# A helical minibinder against a DUF3298/DUF4163 protein

The starting design was a 67-residue minibinder made of two helices joined by a loop. It had no reliably predicted position on its target, a bacterial DUF3298/DUF4163 domain-containing protein. All structures and outcomes described here were computed, and none was measured in an experiment.

Target sequence: MKKIALLLLILISISSCQKRTTPLTFKTETLKATTLGHCADGICPIIEIEKIKAFGREHFADTINNAVDQVLLNNLVIAPEEEPDIKTLDQALEHFISSYRVYKSDFPEAGTEYEINSTSQVSYNGAQLLSIKFENYTYWGGAHGYGSTTYLNFDKDAETSLNNEALFKDYTGFLKLAETQFRNQKKLSAEENINSTGFYFENDVFALPNAIGFTENEMVLVYNPYEIASYADGQTILKFKFSEVRDFLKLDL

Starting design: TKKELLFKLETIKGDLIQIKYPLKKNYKESIENFGVPTLFISPEVVKEFEELIKEIEELIKKLKKED

Predicted complex (target, then binder):
Amino acid sequence: MKKIALLLLILISISSCQKRTTPLTFKTETLKATTLGHCADGICPIIEIEKIKAFGREHFADTINNAVDQVLLNNLVIAPEEEPDIKTLDQALEHFISSYRVYKSDFPEAGTEYEINSTSQVSYNGAQLLSIKFENYTYWGGAHGYGSTTYLNFDKDAETSLNNEALFKDYTGFLKLAETQFRNQKKLSAEENINSTGFYFENDVFALPNAIGFTENEMVLVYNPYEIASYADGQTILKFKFSEVRDFLKLDL
Amino acid sequence: TKKELLFKLETIKGDLIQIKYPLKKNYKESIENFGVPTLFISPEVVKEFEELIKEIEELIKKLKKED
Repeated sequence: MKKIALLLLILISISSCQKRTTPLTFKTETLKATTLGHCADGICPIIEIEKIKAFGREHFADTINNAVDQVLLNNLVIAPEEEPDIKTLDQALEHFISSYRVYKSDFPEAGTEYEINSTSQVSYNGAQLLSIKFENYTYWGGAHGYGSTTYLNFDKDAETSLNNEALFKDYTGFLKLAETQFRNQKKLSAEENINSTGFYFENDVFALPNAIGFTENEMVLVYNPYEIASYADGQTILKFKFSEVRDFLKLDL
Repeated sequence: TKKELLFKLETIKGDLIQIKYPLKKNYKESIENFGVPTLFISPEVVKEFEELIKEIEELIKKLKKED
């Protein structure tokens, strides 16, 4: 009786230790000015944020969600003012709303609201690589706003974020491919100074952009405004089929 | 007028922020993503923009207090 009860307790304990993680899934959460606490009935700027959120595989979902929140926070903390305690998305949004209210109070005839518009989506979900694309727009006054693209990349097996350096097993080989593509697309010969037509690459040397990501069919490189050219020139985008880049990458596409 | 000057200062501040922020972000990200600066703008140039914005903010504060 007592020995059988002990064996049953051991078997129950062993079975509960075989718990399995749920699959990784995604949902979009919406934040709007009208749903923020003190913004329902007052003067408020335009705020529309569509934030991707991961669920399942709790460690990996937390890694993804923390990285997503950091991108959104970095895109919102654009004021240079000495606001030493802005550490969260909510604090950044409160600061943005407060700044707009001061601006509107000082200039009630100003026609353009301050604006935050951000979308995020899974752009690629392969066997080994996850890529999340962000489209961001901010306006704080002045002549125009600033639009940008950001990508986050993750190793699904290691459950880690990847910086751009970590994407490549042959960085030098890919850099040559990307420069050839850039020069062809911008009608620059191989011998011509990369900056001869008004680009401003550091030391006249081709470099990859910060925004590197993946879609269902392509690797995408995005130079945002002010990265290699003026705002008026917009983004420069290079796209590569997976077959063109597979041999330079650490992870399978 | 004083109001017109305040509006121009705020507009110039907004334009400087809109240039400075992407430059600072792009420089920081190139170090995080590639381990070296790969893009045009040095931290010294970003610092000069930050100081200019701070000076404009101080002028705005002084003008508002003279009301």

A script chose the substitutions. Each variant was built from, and compared with, the best design up to that point, called the working design.

## 1. L to V at position 39

Changing L to V at position 39, in the binder's loop, left predicted binding about the same. Neither version settled into a dependable pose, so there were no contacts to compare. The starting design remained the working design.

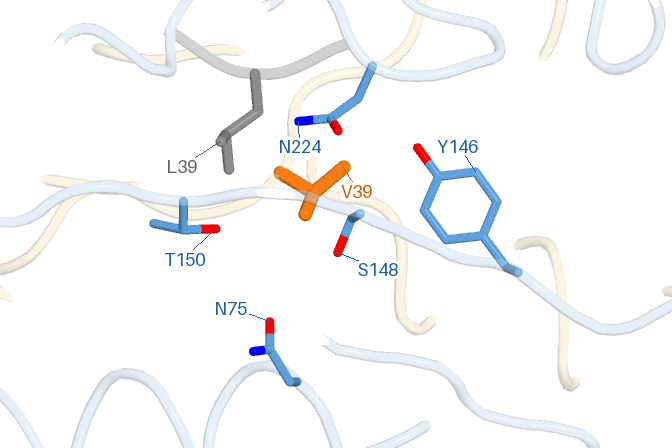
L to V at position 39 near target N75, Y146 and T150, with the old binder laid onto the new pose, the old side chain gray, the new one orange and target residues blue. Throughout, dashed lines are the polar contacts of just the one model drawn; the discussion ignores those that don't recur across predictions.

## 2. K to E at position 64

K to E at position 64, in the second helix, was computed to be unfavorable. It reversed a charge, but the binder's placement stayed uncertain, so contacts could not explain the result. K64 was kept.

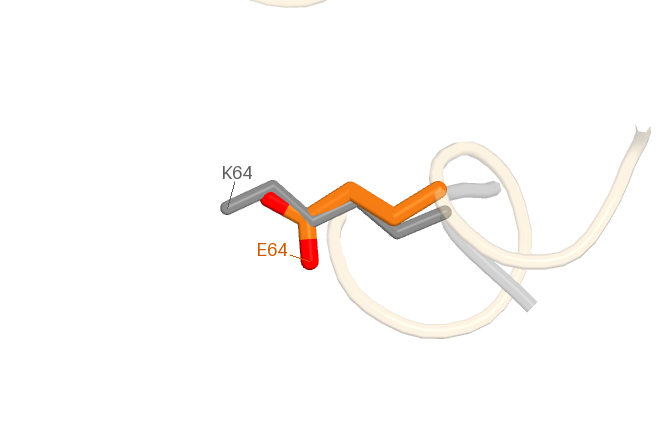
K to E at position 64, with the old binder laid onto the new pose and no target residue close enough to draw.

## 3. L to F at position 39

With L to F at position 39, the binder was far more likely to bind, by the model. It now took up a well-defined pose, in which F39 packed against target E227. Since neither leucine nor valine had achieved this, the broad aromatic ring probably gave the loop an anchor that smaller side chains could not. This became the working design.

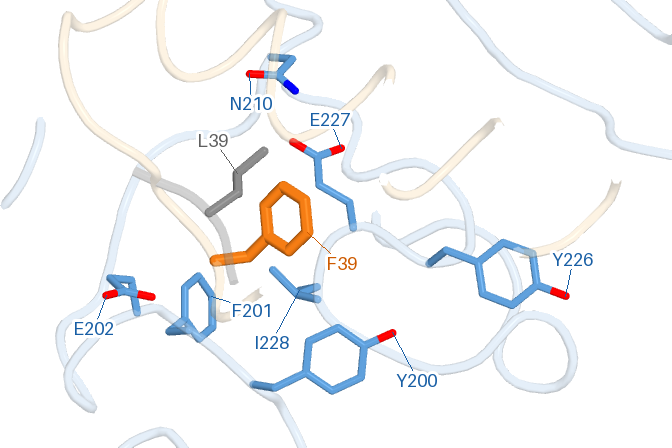
L to F at position 39, beside target F201, Y226, E227 and I228.

## 4. T to N at position 11, N to I at position 26, F to S at position 40

Together, T to N at position 11, N to I at position 26 and F to S at position 40 were predicted to stabilize the complex. In the first helix, N11 lay against target G142 as threonine had. I26 kept its backbone hydrogen bond to target N210 and its contact with E227, and also reached Y226, whose ring suits a nonpolar neighbor.

In the loop, S40 preserved the packing and backbone pairing with target Y200 and added a hydrogen bond to E202. Elsewhere, binder E32 and N33 gained hydrogen bonds to target N163 and N164, respectively. No single substitution could be credited, and all three were carried forward.

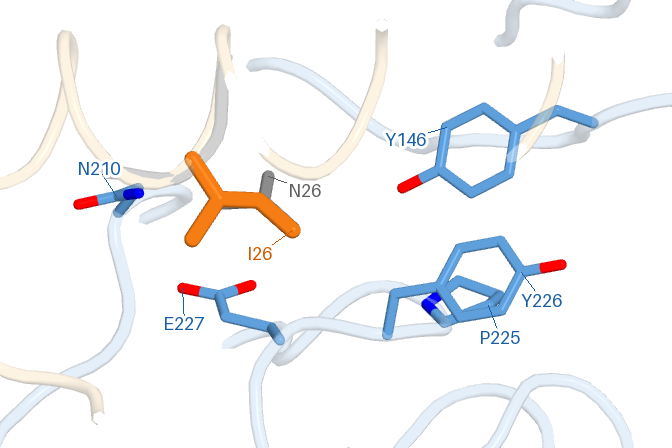
N to I at position 26, with target N210, Y226 and E227.

## 5. Q to D at position 18, K to Q at position 28, E to R at position 50

The combination of Q to D at position 18, K to Q at position 28 and E to R at position 50 was predicted to destabilize the complex greatly. Q18, in the first helix, had hydrogen-bonded to the backbone of target W140, G141 and H144. D18 kept only the bond to W140, perhaps because a carboxylate lacks an amide's ability to donate to backbone carbonyls.

Position 28 lost only a glancing contact with target N74. In the second helix, R50 removed a like-charge pairing with target E82 and formed a salt bridge with E81. The lost bonds at position 18 were a plausible but unisolated cause, and the variant was dropped.

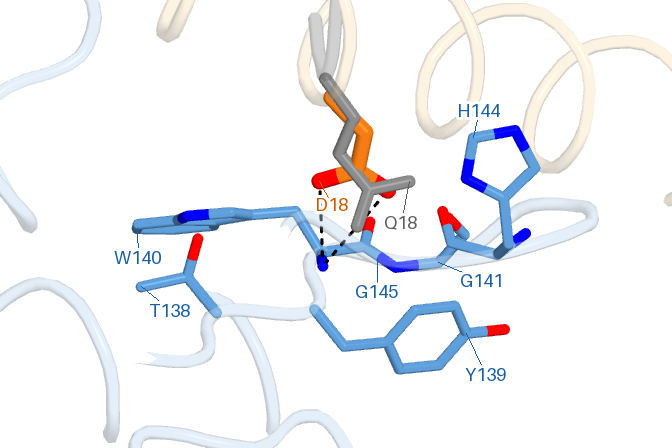
Q to D at position 18, next to target W140, G141 and H144.

## 6. E to Q at position 29, F to M at position 34

E to Q at position 29 with F to M at position 34, both in the first helix, was computed to be roughly neutral. Q29 rested on target N210 just as glutamate had. F34 had packed against target N164, Y171, L208 and P209, while M34 touched only Y171. The contacts did not explain why this loss cost so little. The working design was unchanged.

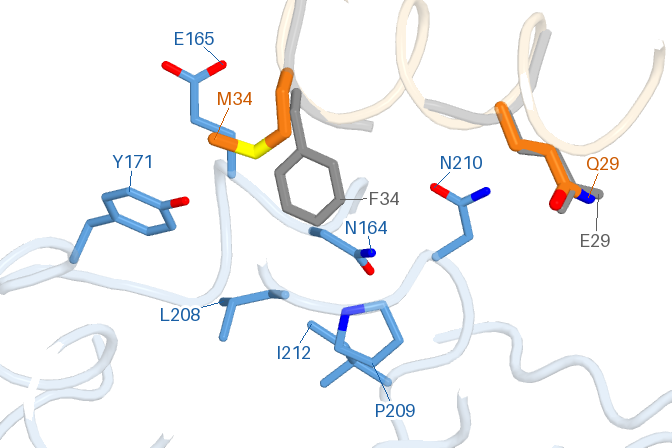
F to M at position 34 and E to Q at position 29, with target N164, Y171, L208, P209 and N210.

## 7. Q to Y at position 18

On its own, Q to Y at position 18 made the binder much less likely to bind, by the model. Tyrosine touched more of the target, including T138, Y139, G145 and Y146, but gave up the hydrogen bonds to G141 and H144. Binder N11 and I17 also lost their packing, and binder K24 lost its salt bridge with target E81. The bulky ring may have shifted the helix, at a cost that the new contacts could not repay. Q18 stayed.

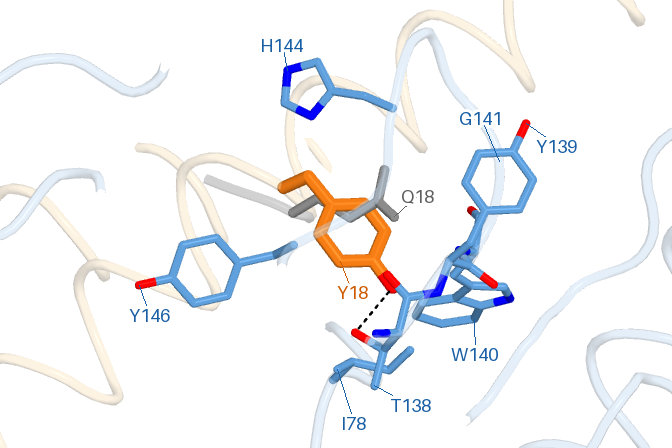
Q to Y at position 18, among target T138, Y139, W140, G141 and H144.

## 8. T to V at position 38, F to L at position 39

In the loop, T to V at position 38 and F to L at position 39 were jointly computed to be unfavorable. V38 still touched target A207 but lost the backbone pairing with E202. In the working design, F39 lay against target F201, Y223, E227 and I228, and leucine reached only E227. This fitted the earlier sign that the site preferred a ring, although V38 may have shared the blame. Neither substitution was kept.

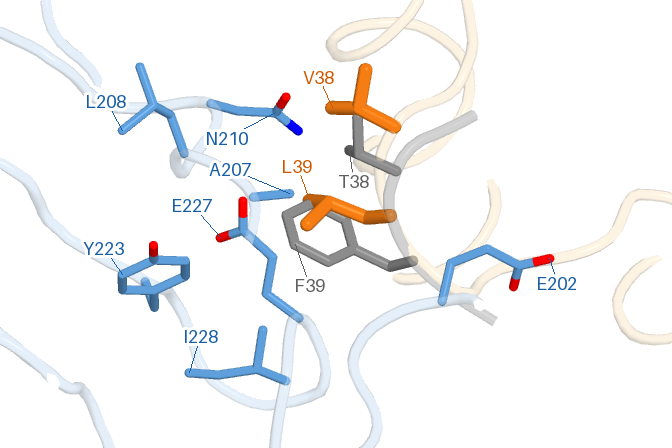
F to L at position 39 and T to V at position 38, with target E202, A207, Y223, E227 and I228.

## 9. S to D at position 30

A large destabilization of the complex was predicted for S to D at position 30, in the first helix. The backbone of S30 had hydrogen-bonded to target N210, which D30 only grazed. Binder I26 lost its own bond to N210, and binder F34 came away from target P209. A larger, charged side chain probably kept this stretch from sitting close to the target. S30 was retained.

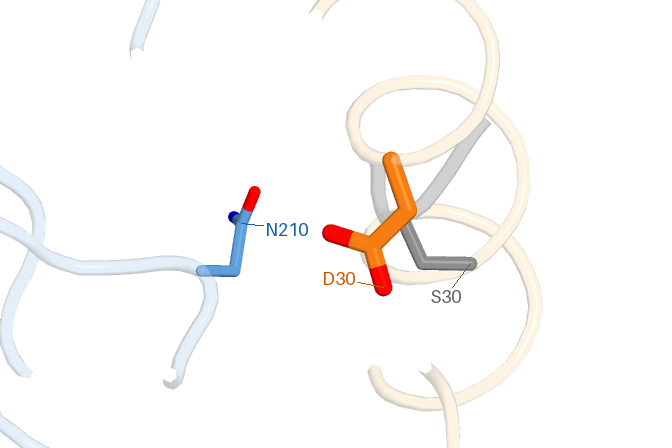
S to D at position 30, beside target N210.

## 10. Y to L at position 21, I to N at position 26

Pairing Y to L at position 21 with I to N at position 26 was computed to be strongly unfavorable. In the first helix, Y21 had covered target V77, I78 and A79, whereas L21 touched only I78. N26 hydrogen-bonded to target N210 through its side chain instead of its backbone and lost the packing on Y226. Binder Q18 also lost its bonds to target W140 and G141, suggesting a disturbance along the helix. The pair was discarded.

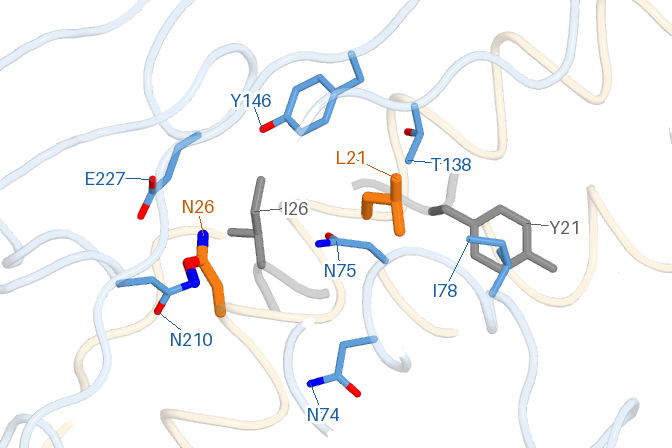
Y to L at position 21 and I to N at position 26, with target I78, N210 and E227.

## 11. Y to L at position 21, F to Y at position 34

Y to L at position 21 with F to Y at position 34 was predicted to stabilize the complex. L21 again touched only target I78. Y34 kept the packing of phenylalanine and, with its added hydroxyl, made hydrogen bonds to target N164 and the backbone of P209. Binder I17, Q18 and K25 gained contacts with target W140, Y139 and T150, respectively.

The new bonds from Y34 were a plausible source of the gain, though it was never tried alone. Because L21 was tolerated here, N26 looked the likelier problem in variant 10. Both substitutions entered the working design.

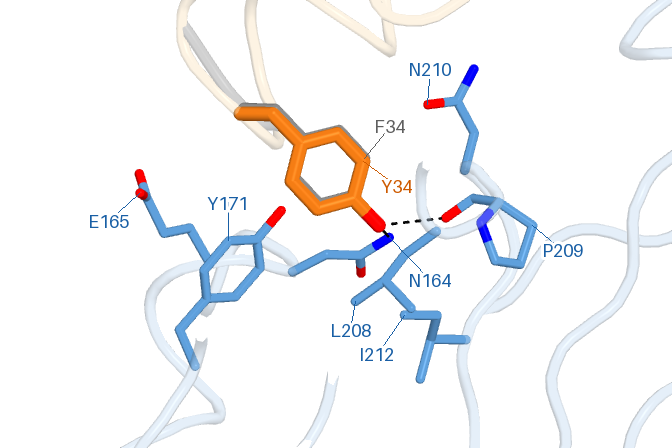
F to Y at position 34, with target N164, Y171, L208 and P209.

## 12. K to Q at position 8

K to Q at position 8 made little difference to predicted binding. Neither side chain had a lasting target contact from this spot in the first helix, which probably explained the indifference. K8 stayed.

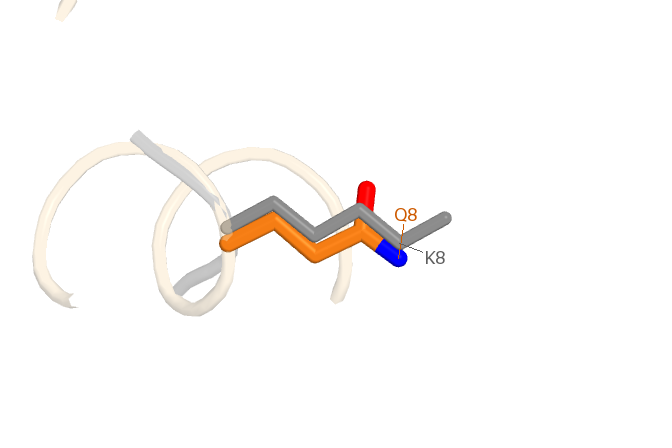
K to Q at position 8, with no target residue close enough to draw.

## 13. Q to N at position 18, E to Q at position 29

With Q to N at position 18 and E to Q at position 29, the binder was about as likely to bind as before, by the model. The shorter N18 lost its packing on target Y139, W140 and G145 but kept the hydrogen bonds to the backbone of W140, G141 and H144. Aspartate and tyrosine had each broken part of that network, so the amide's bonds appeared to matter more than its packing. Q29 again lay on target N210. The variant was not adopted.

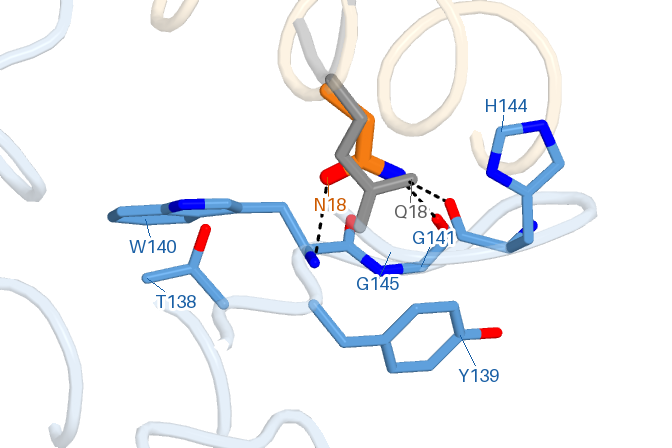
Q to N at position 18, near target W140, G141 and H144.

## 14. Q to N at position 18, E to K at position 50

Q to N at position 18 with E to K at position 50 was predicted to leave the complex about equally stable. N18 held the same hydrogen bonds as in variant 13. E50 had no persistent target contact in the working design, and K50 touched target E82 without forming a salt bridge. The working design stood.

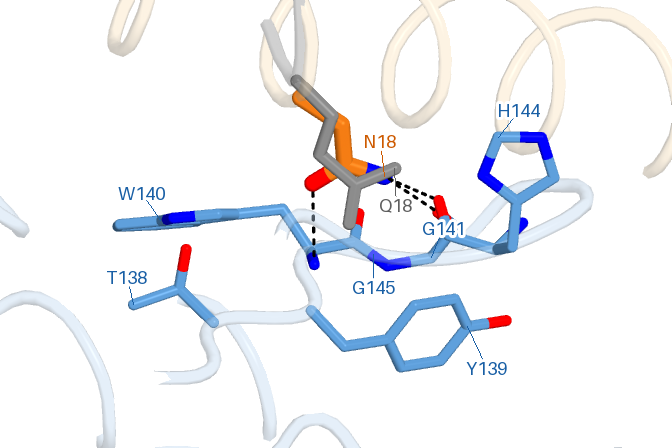
Q to N at position 18, with target Y139, W140, G141 and H144.

## 15. E to N at position 10

E to N at position 10, in the first helix, was computed to be essentially neutral. N10 kept the packing on target Y103 and F107 and removed a negative charge near D106. That repulsion had presumably been mild. E10 was kept.

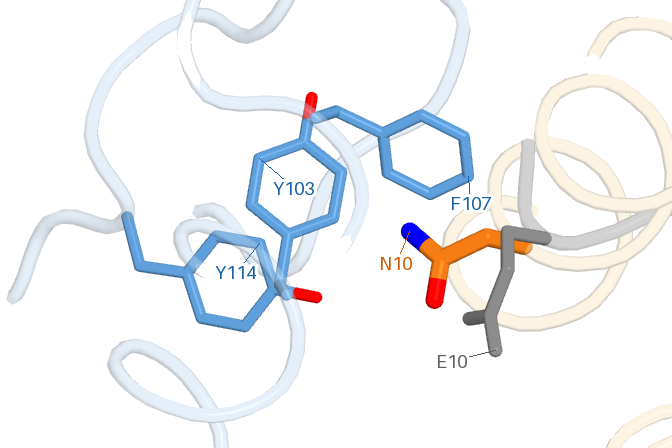
E to N at position 10, beside target Y103 and F107.

## What the target wanted from a binder

The best design was variant 11, which carried N11, L21, I26, Y34, F39 and S40. By the model, it was far more likely to bind than the starting design, and its interface was confidently placed.

Final design: TKKELLFKLENIKGDLIQIKLPLKKIYKESIENYGVPTFSISPEVVKEFEELIKEIEELIKKLKKED

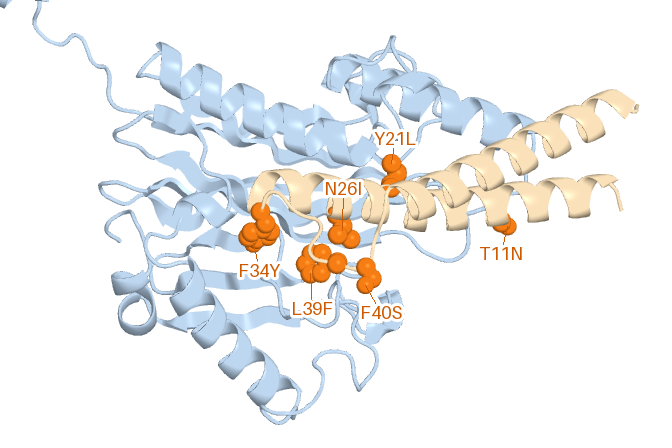
The whole final complex, with the target pale blue, the binder pale orange and the side chains that differ from the start as orange spheres.

The predictions favored an interface carried by the binder's first helix and the loop after it. The clearest preference was for an aromatic ring at position 39, against target F201, Y223, E227 and I228, flanked by T38 and S40 pairing with the target backbone. Position 18 suited an amide, Q or N, bonding to the backbone of target W140, G141 and H144, and position 30 suited the small serine beside target N210.

With less certainty, because they arrived with other substitutions, the predictions favored a nonpolar I26 against target Y226 and a hydrogen-bonding Y34 near target N164 and P209. Binder K24, K54 and K64 formed salt bridges with target E81, E82 and D106, respectively. The substitutions tried at positions 8, 10 and 29 appeared to matter little.

The predictions argued against tyrosine at position 18, aspartate at position 30 and glutamate at position 64, and probably against aspartate at 18, asparagine at 26 and smaller aliphatic side chains at 39. They favored keeping the hydrogen bonds at positions 18 and 30 over adding contact area or charge there.